# Designing an antibody Fv against a DivIVA domain-containing protein

The target is a DivIVA domain-containing protein from Actinoplanes missouriensis.

Target sequence: MTSTFTVVLRGYDRDRVDQLLGEVEAAVASADPVKRESARRRLLDPDLVVVLRGYARDEVDAALKEAAQRLSDA

Starting Fv, numbered sequentially along each chain: VH: EVQLVESGGGLVQPGGSLRLSCAASGFTFSSILMTWVRQAPGKGLEWVSVIFPDGFTYYADSVKGRFTISRHNSKNTLFLQMNSLRAEDTAVYYCARVDDYDAYDVWGQGTTVTVSS VL: DIQMTQSPSSLSASVGDRVTITCRASQSISSRLNWYQQKPGKAPKLLIFAASNLHTGAPSRFSGSGSGTDFTLTISSLQPEDFATYYCQQSGYNLKATFGQGTKLEIK

Predicted structure:
Amino acid sequence: MTSTFTVVLRGYDRDRVDQLLGEVEAAVASADPVKRESARRRLLDPDLVVVLRGYARDEVDAALKEAAQRLSDA
Amino acid sequence: EVQLVESGGGLVQPGGSLRLSCAASGFTFSSILMTWVRQAPGKGLEWVSVIFPDGFTYYADSVKGRFTISRHNSKNTLFLQMNSLRAEDTAVYYCARVDDYDAYDVWGQGTTVTVSS
Amino acid sequence: DIQMTQSPSSLSASVGDRVTITCRASQSISSRLNWYQQKPGKAPKLLIFAASNLHTGAPSRFSGSGSGTDFTLTISSLQPEDFATYYCQQSGYNLKATFGQGTKLEIK
């Protein structure tokens, strides 16, 4: 369950994580090479921000690795 | 009743030091983020520093290296140690509580720091 | 760092007027925007948190809207006690907080 992350102090902004993973899920489901390449670039340099309370960074980082593999496999 | 009361302000020469205190009551202090905000005469609000329940701290660039935020959880007290004070540090200093929505929902009355020759 | 730009810097209005104050963030802060009211010689008071949520005890004539970079505080019918300075604030982005420059609301 990649959308279920622990909320901790000094974690990643939840909205930015949700937006990124939503883009990746749409790209994985798509045959469109532009969408897939865009998602790949986002995963190489994600624009995630640390906030007072957000998603556990180690959990999100692991999910991004898994998402990159899914983009390769599809 | 949730209450925050600052103390320790005063007149100090440039290069001097001053320690501010903020006494908290009416809530579980040890589980809450706390912050300092200052306001120079006739100016707007400026964030100074934040301290987390686990002791992690962060500072505005204008005070980093000179100011130290700390807390004594068993005494329900927040502190701001101010060193190497400058004229531009002259302000009213407020402590505030940071709630679960990252808003400052309770403020103290403020304590005045004047840095002048 | 995130810049918070309020407009206008000052505003004159009459009791009963509808008043709108805007705040712009230099980059998206989602809904991480708060509004405070401050009267002379007093500490600020929280009015609105998370862009649009009215703080307990704040009058219902106050409302907030916006997301991303553009935010608005609205007073639906101005009352005598609403003459004050209003500040927007982003809180927590990169572990910092940033206040707007303030909007002084004066009697006309």
């Amino acid at each position: 369950m990649t959308s279920t992350f622990t909320v901790v102090l000094r974690g990643y902004d939840r909205d930015r994580v949700d937006q990124l993973l939503g883009e990746v899920e749409a790209a994985v489901a798509s045959a469109d090479p532009v969408k897939r390449e865009s998602a790949r670039r986002r995963l190489l340099d994600p624009d995630l921000v640390v906030v007072l309370r957000g998603y556990a960074r180690d959990e999100v980082d692991a999910a991004l690795k898994e998402a990159a593999q899914r983009l390769s496999d599809a | 009743e949730v209450q925050l009361v600052e103390s320790g302000g005063g007149l100090v020469q440039p290069g001097g030091s001053l320690r501010l205190s903020c006494a908290a009551s009416g809530f579980t202090f040890s589980s809450i983020l706390m912050t300092w905000v200052r306001q120079a005469p006739g100016k707007g609000l400026e964030w100074v520093s934040v301290i987390f329940p686990d002791g992690f701290t962060y500072y505005a660039d204008s005070v980093k290296g000179r100011f130290t935020i700390s807390r004594h959880n068993s005494k329900n007290t927040l502190f701001l140690q101010m060193n190497s004070l400058r004229a531009e540090d002259t302000a009213v200093y407020y402590c505030a509580r940071v709630d679960d929505y990252d808003a400052y929902d309770v403020w103290g009355q403020g304590t005045t720091v004047t840095v002048s020759s | 760092d995130i810049q918070m730009t309020q407009s206008p810097s000052s505003l004159s209005a009459s009791v009963g007027d509808r008043v709108t104050i805007t705040c712009r963030a230099s980059q998206s802060i989602s809904s991480r925007l708060n509004w405070y009211q401050q009267k002379p010689g007093k500490a600020p008071k929280l009015l609105i948190f998370a862009a649009s949520n009215l703080h307990t005890g704040a009058p219902s004539r106050f409302s907030g809207s916006g997301s991303g970079t553009d935010f608005t505080l609205t007073i639906s019918s101005l009352q005598p006690e609403d003459f004050a300075t209003y500040y927007c604030q982003q809180s927590g982005y990169n572990l910092k907080a940033t206040f707007g420059q303030g909007t002084k609301l004066e009697i006309k």

All structures and binding effects described here come from computation rather than measurement.

## The loops around target R10 and L52

What happens when heavy-chain F52D and D54Y are combined with light-chain S28D and N94W? The candidate is a far poorer predicted binder than the starting design, which remains the template, the best design so far. In the template, heavy-chain F52 lies against target L9, R10 and L52, and heavy-chain D54 forms a salt bridge with R10. Light-chain S28 and N94 make backbone hydrogen bonds with target R16 and V50, respectively. The candidate cannot be placed reliably, so its contacts are unknown, but removing both the ring and the original acid beside R10 is a plausible cost.

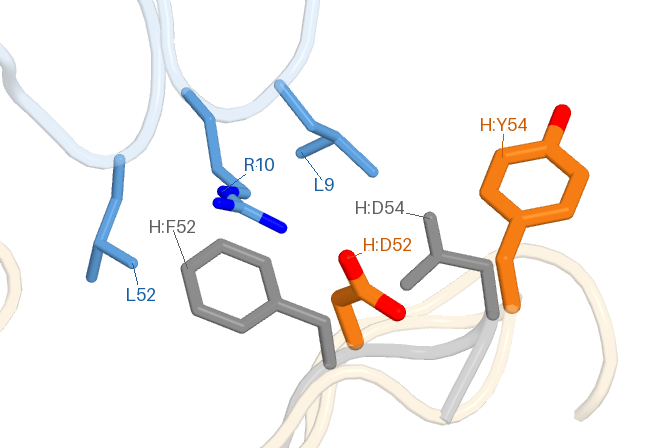
Heavy-chain F52D and D54Y near target L9, R10 and L52, with old side chains gray, new ones orange and target residues blue. In every panel, a dashed line is a polar contact in that particular model; some don't hold up in repeat predictions, and the text doesn't count them.

How does heavy-chain L33K fare alongside light-chain S30R and G92L? Predicted binding is much poorer. Heavy-chain L33 normally meets target L52, light-chain S30 hydrogen-bonds to target D15, and light-chain G92 skims target V50, V51 and L52. No dependable pose emerges. Lysine may bring charge into a greasy contact, and leucine may need more room than glycine leaves.

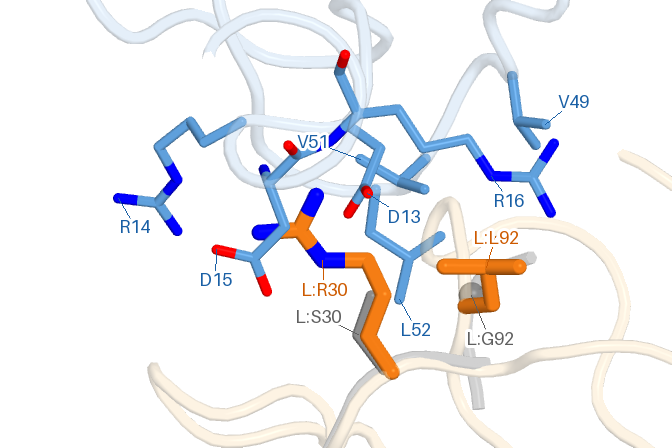
Light-chain S30R and G92L, overlaid on the template's pose, near target D15, V51 and L52.

What about heavy-chain F52L and D100Q with light-chain G92Q and L95I? This is a far poorer predicted binder, with an uncertain position on the target. Glutamine lacks the charge behind the salt bridge from heavy-chain D100 to target R53. Light-chain L95 nestles among target R10, V50, V51 and L52, and changing its branching or removing the heavy-chain F52 ring could spoil the fit even though both sites stay hydrophobic.

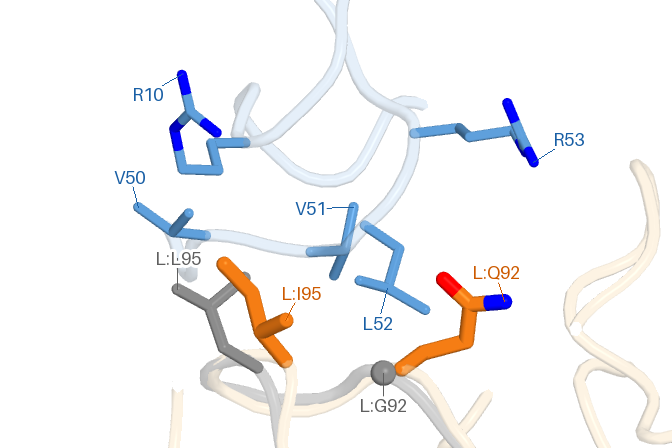
Light-chain L95I and G92Q near target R10 and V50 through R53.

What follows from heavy-chain L33G plus light-chain S30G, S91A and Y93E? The result is a much poorer predicted binder whose contacts cannot be assigned. It gives up the heavy-chain leucine against target L52, the light-chain serine bonded to target D15, and the light-chain tyrosine resting on target V49. Light-chain S91 only grazes target L52. Lost nonpolar surface is a reasonable explanation, though no substitution is isolated.

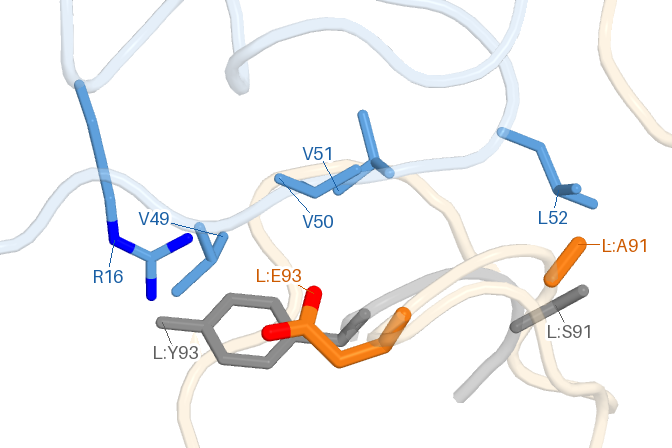
Light-chain Y93E and S91A near target R16 and V49 through L52.

## Contacts with target R16 and R53

Does light-chain S28D alone make a difference? The candidate is an equally good predicted binder, or nearly so, and the template stays. Serine and aspartate both make a backbone hydrogen bond with target R16. The added charge produces no salt bridge, which may be why it matters so little.

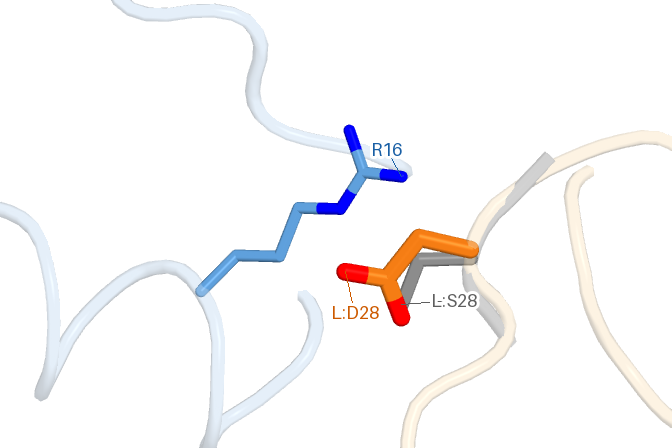
Light-chain S28D beside target R16.

How do heavy-chain D99E and D100A do with light-chain G92P? Together they make a far poorer predicted binder. The template holds target R53 through a backbone hydrogen bond from heavy-chain D99 and a salt bridge from D100, while the candidate has no trustworthy pose. Alanine cannot pair with arginine, and proline may distort the light-chain loop where it passes target V50 through L52.

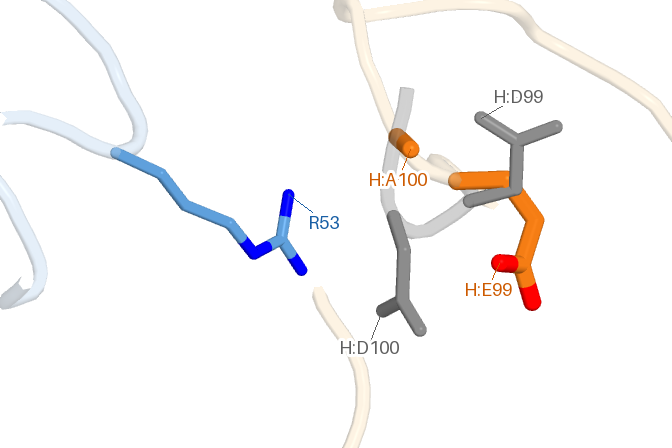
Heavy-chain D100A and D99E, overlaid on the template's pose, near target R53.

## The light chain along target D13 and V49 through V51

What does light-chain N94G do? Predicted binding is about the same, so the template is unchanged. The hydrogen bond to target V50 runs from backbone to backbone, and glycine keeps it. The asparagine side chain therefore appears dispensable.

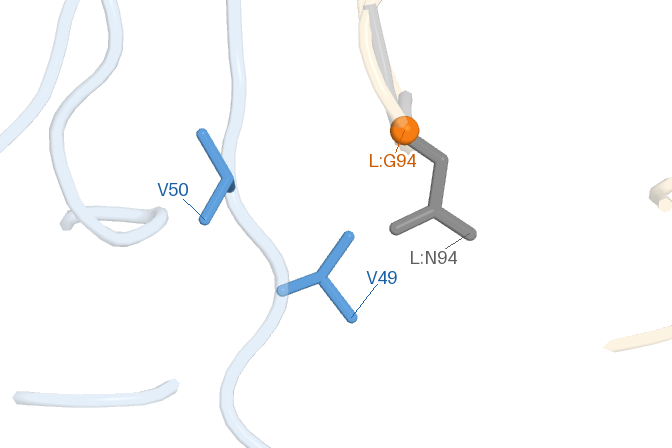
Light-chain N94G beside target V49 and V50.

And light-chain R32H? This candidate is a poorer predicted binder. The arginine forms a salt bridge with target D13 and leans on target V51, whereas histidine makes only a hydrogen bond to D13. A shorter, mostly neutral side chain apparently offers less in this setting.

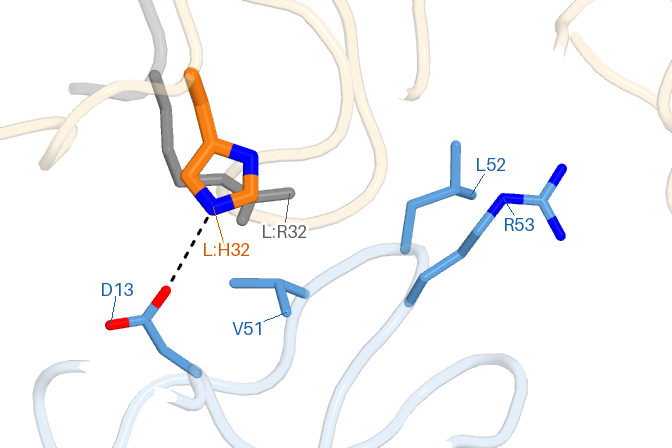
Light-chain R32H near target D13, V51, L52 and R53.

What if light-chain R32H, Y93W and N94G come together? They give a better predicted binder, and all three pass into the new template. Where light-chain Y93 rests on target V49, the broader W93 spreads across target D13, R16, V49 and V51. Light-chain H32 hydrogen-bonds to D13 in place of the salt bridge and this time also reaches V51, while G94 keeps the backbone bond to target V50. Light-chain S30 shifts its hydrogen bond from target D15 to D13.

Since R32H alone is poorer and N94G alone is neutral, the tryptophan is the likeliest source of the gain. It is not tested alone, however, and may depend on its smaller neighbors.

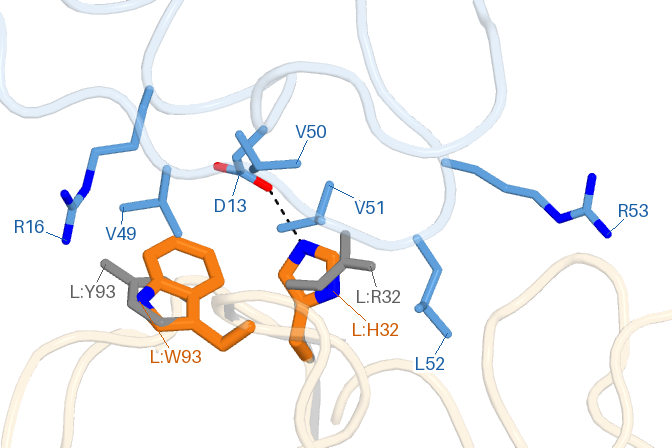
Light-chain Y93W and R32H near target D13, R16, V49 and V51.

## Where the two chains meet at target L52

How does this template respond to heavy-chain D54Y, V98P and D99N? The candidate is a much poorer predicted binder and cannot be docked with confidence. Tyrosine removes the charge that pairs heavy-chain D54 with target R10. Heavy-chain V98 and D99 only brush target L52 and R53, respectively, in this template, but proline could still reshape their loop.

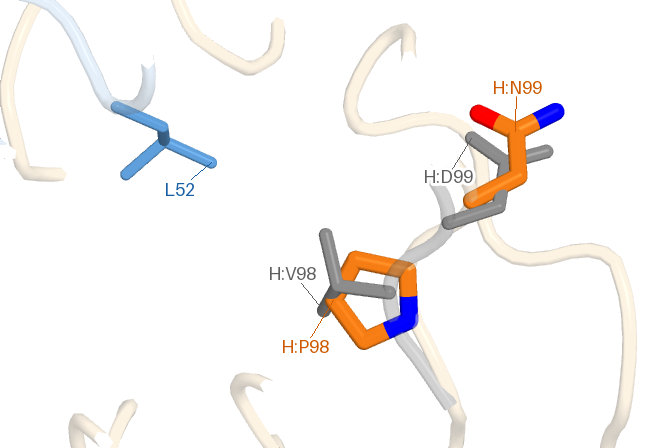
Heavy-chain D99N and V98P, overlaid on the template's pose, near target L52.

What comes of heavy-chain D102Y with light-chain G92D and W93H? Predicted binding is far poorer, and the new contacts are unresolved. Heavy-chain D102 sits against target L52, where tyrosine may be too bulky. In the light chain, histidine offers less surface than the widely engaged W93, and aspartate at 92 would put charge beside the nonpolar target stretch from V50 to L52.

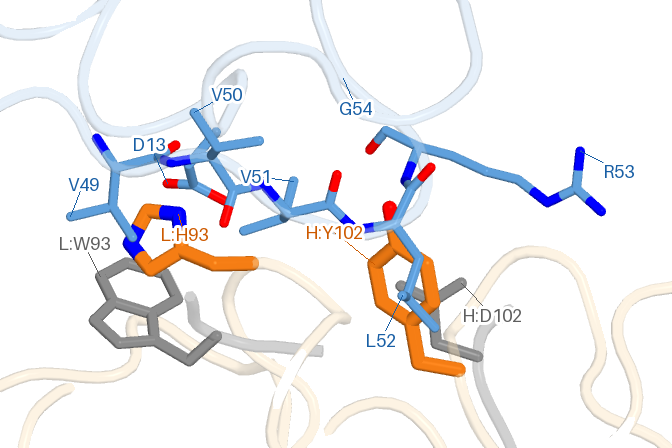
Light-chain W93H and heavy-chain D102Y, overlaid on the template's pose, near target D13 and V49 through G54.

Where do heavy-chain F52Y and D102T plus light-chain L95F lead? They yield a much poorer predicted binder with no settled pose. All three original residues touch target L52, and heavy-chain F52 and light-chain L95 also share target R10. An added hydroxyl or a new ring may crowd this junction, although the threonine could also contribute.

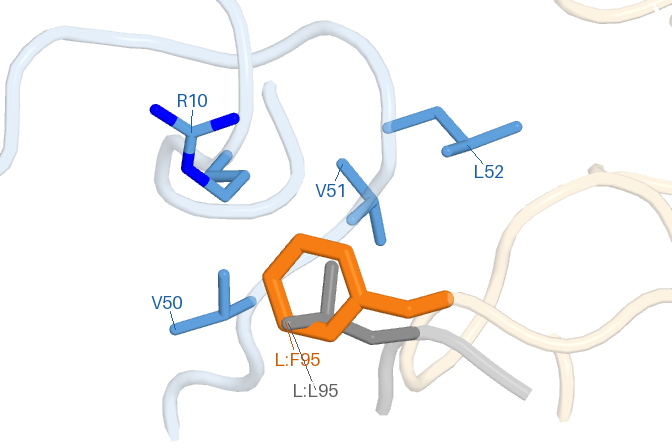
Light-chain L95F near target R10, V50, V51 and L52.

What is the effect of light-chain H32R, G92S, W93Y and K96P? The candidate is a far poorer predicted binder. Restoring the starting residues at 32 and 93 gives up the histidine and tryptophan that jointly cover target D13 and V51. Yet the starting design has a defined pose and this candidate does not, so suspicion also falls on G92S and K96P. Light-chain K96 makes no lasting target contact, suggesting that any effect there works through loop shape.

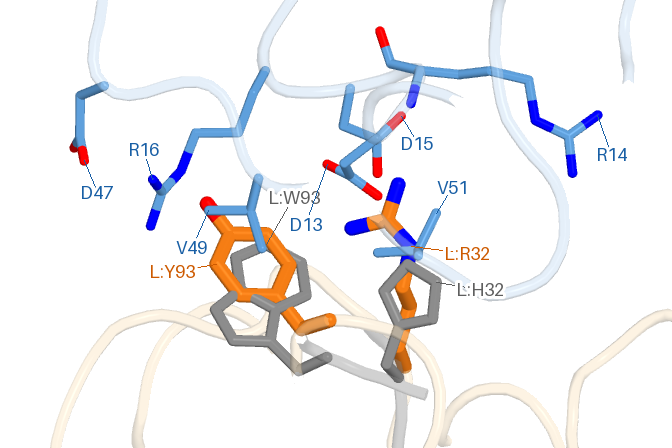
Light-chain W93Y and H32R, overlaid on the template's pose, near target D13, R16, V49 and V51.

How do heavy-chain L33D and P53D perform with light-chain L95S? Modelled binding is much poorer, with no reliable placement. In the template, heavy-chain L33 and light-chain L95 both meet target L52, and heavy-chain P53 meets target L9. Charged or small polar groups are probably poor partners for these leucines, since they would shed water without gaining hydrogen bonds to the side chains.

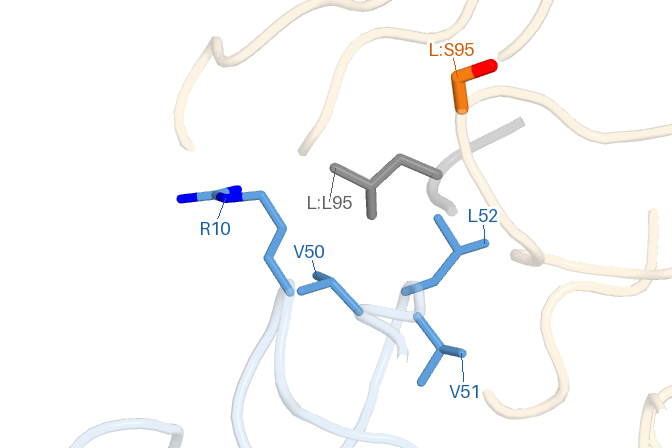
Light-chain L95S, overlaid on the template's pose, near target R10 and V50 through L52.

What does heavy-chain V98I change? It gives a better predicted binder and becomes the template. Valine scarcely reaches target L52, whereas isoleucine, one carbon larger, settles against it. The gain belongs to this single substitution, and it probably comes from filling a small gap while retaining a branched, nonpolar side chain.

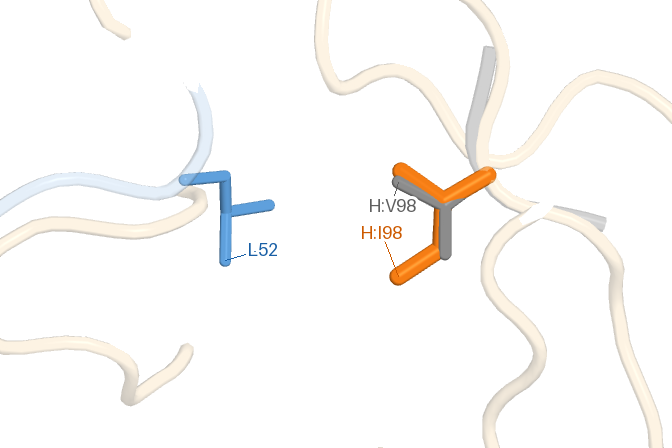
Heavy-chain V98I beside target L52.

## The heavy chain beside target L9 and R10

What happens with heavy-chain F56Y and Y101K plus light-chain S28D and A97S? This is a better predicted binder, and the template takes all four. Heavy-chain Y56 lies against target R10 as phenylalanine does, and heavy-chain Y58 now joins it. Light-chain D28 makes a backbone hydrogen bond with target R16, which S28 only grazes in the preceding template. Heavy-chain 101 and light-chain 97 have no persistent target contact before or after.

Elsewhere, light-chain S30 moves its hydrogen bond from target D13 back to D15, and heavy-chain D100 loses its salt bridge with target R53. These mixed changes do not show which substitution is responsible.

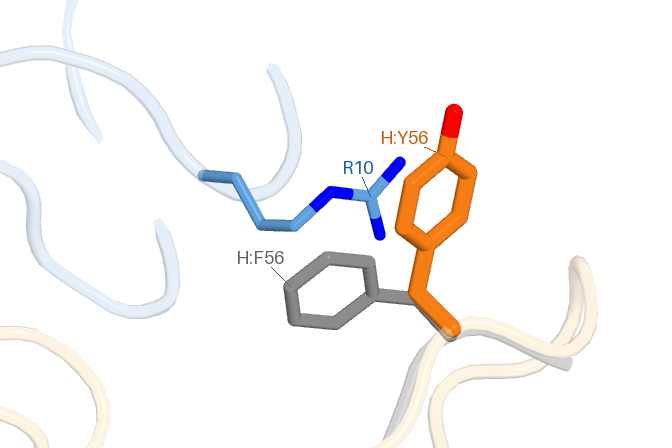
Heavy-chain F56Y beside target R10.

How do heavy-chain L33Y, F52Y and D54W fare? They make a far poorer predicted binder whose pose is uncertain. All three enlarge residues facing the patch of target L9, R10 and L52, and tryptophan cannot keep the salt bridge to R10. Crowding and lost charge pairing are both plausible causes.

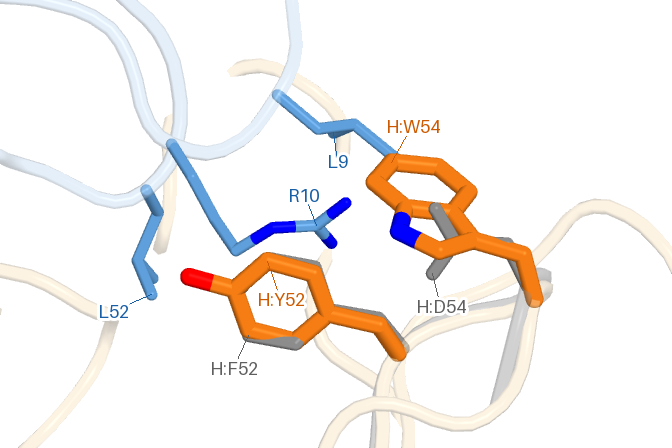
Heavy-chain F52Y and D54W, overlaid on the template's pose, near target L9, R10 and L52.

What about heavy-chain P53S, D99H and D100R? Predicted binding is much poorer, and no clear pose results. Serine replaces the proline ring that meets target L9. Heavy-chain D99 and D100 now have only glancing contact with target R53, but removing two acids and adding an arginine may make the loop repel it.

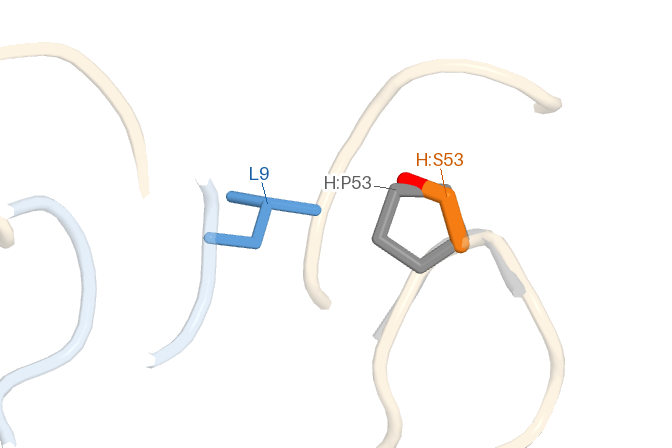
Heavy-chain P53S, overlaid on the template's pose, near target L9.

## The whole interface

The best design carries heavy-chain F56Y, V98I and Y101K with light-chain S28D, R32H, Y93W, N94G and A97S. It is a far better predicted binder than the starting design, and its interface is modelled with confidence.

Final Fv: VH: EVQLVESGGGLVQPGGSLRLSCAASGFTFSSILMTWVRQAPGKGLEWVSVIFPDGYTYYADSVKGRFTISRHNSKNTLFLQMNSLRAEDTAVYYCARIDDKDAYDVWGQGTTVTVSS VL: DIQMTQSPSSLSASVGDRVTITCRASQDISSHLNWYQQKPGKAPKLLIFAASNLHTGAPSRFSGSGSGTDFTLTISSLQPEDFATYYCQQSGWGLKSTFGQGTKLEIK

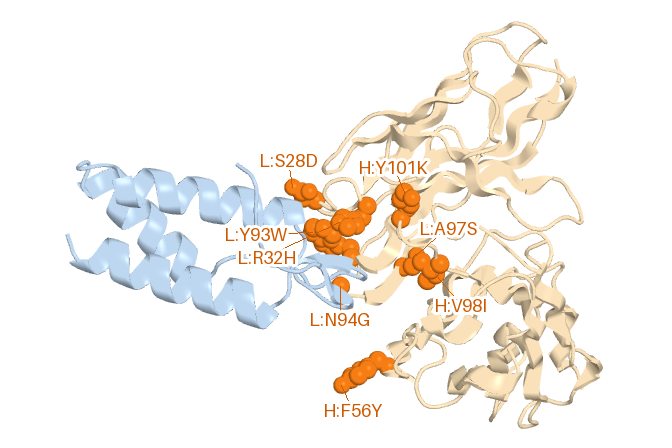
The final complex, with the target pale blue, the binder pale orange and side chains that differ from the start as orange spheres.

The predictions favor a close, largely nonpolar fit around target V49 through L52. Heavy-chain L33 and I98 and light-chain L95 supply aliphatic side chains for target L52. Light-chain W93 provides a broad ring over target V49 and V51, with H32 bonding to target D13, though that histidine is favored only in combination. Light-chain 94 bonds to target V50 through its backbone, so glycine suffices.

Target R10 is best served by an acid at heavy-chain 54 and aromatic rings at heavy-chain 52, 56 and 58, with heavy-chain P53 covering target L9. Heavy-chain D102 supplies the acid for target R53, while small polar residues at light-chain 28 and 30 meet target R16 and D15.

The predictions disfavor candidates that put charge against the target's leucines and valines, remove acids near its arginines, add prolines to either CDR3, or replace heavy-chain L33 or F52 or light-chain G92 or L95. Those cautions come from grouped substitutions, so each is tentative. The clearest support is for a modest nonpolar extension toward target L52 at heavy-chain 98.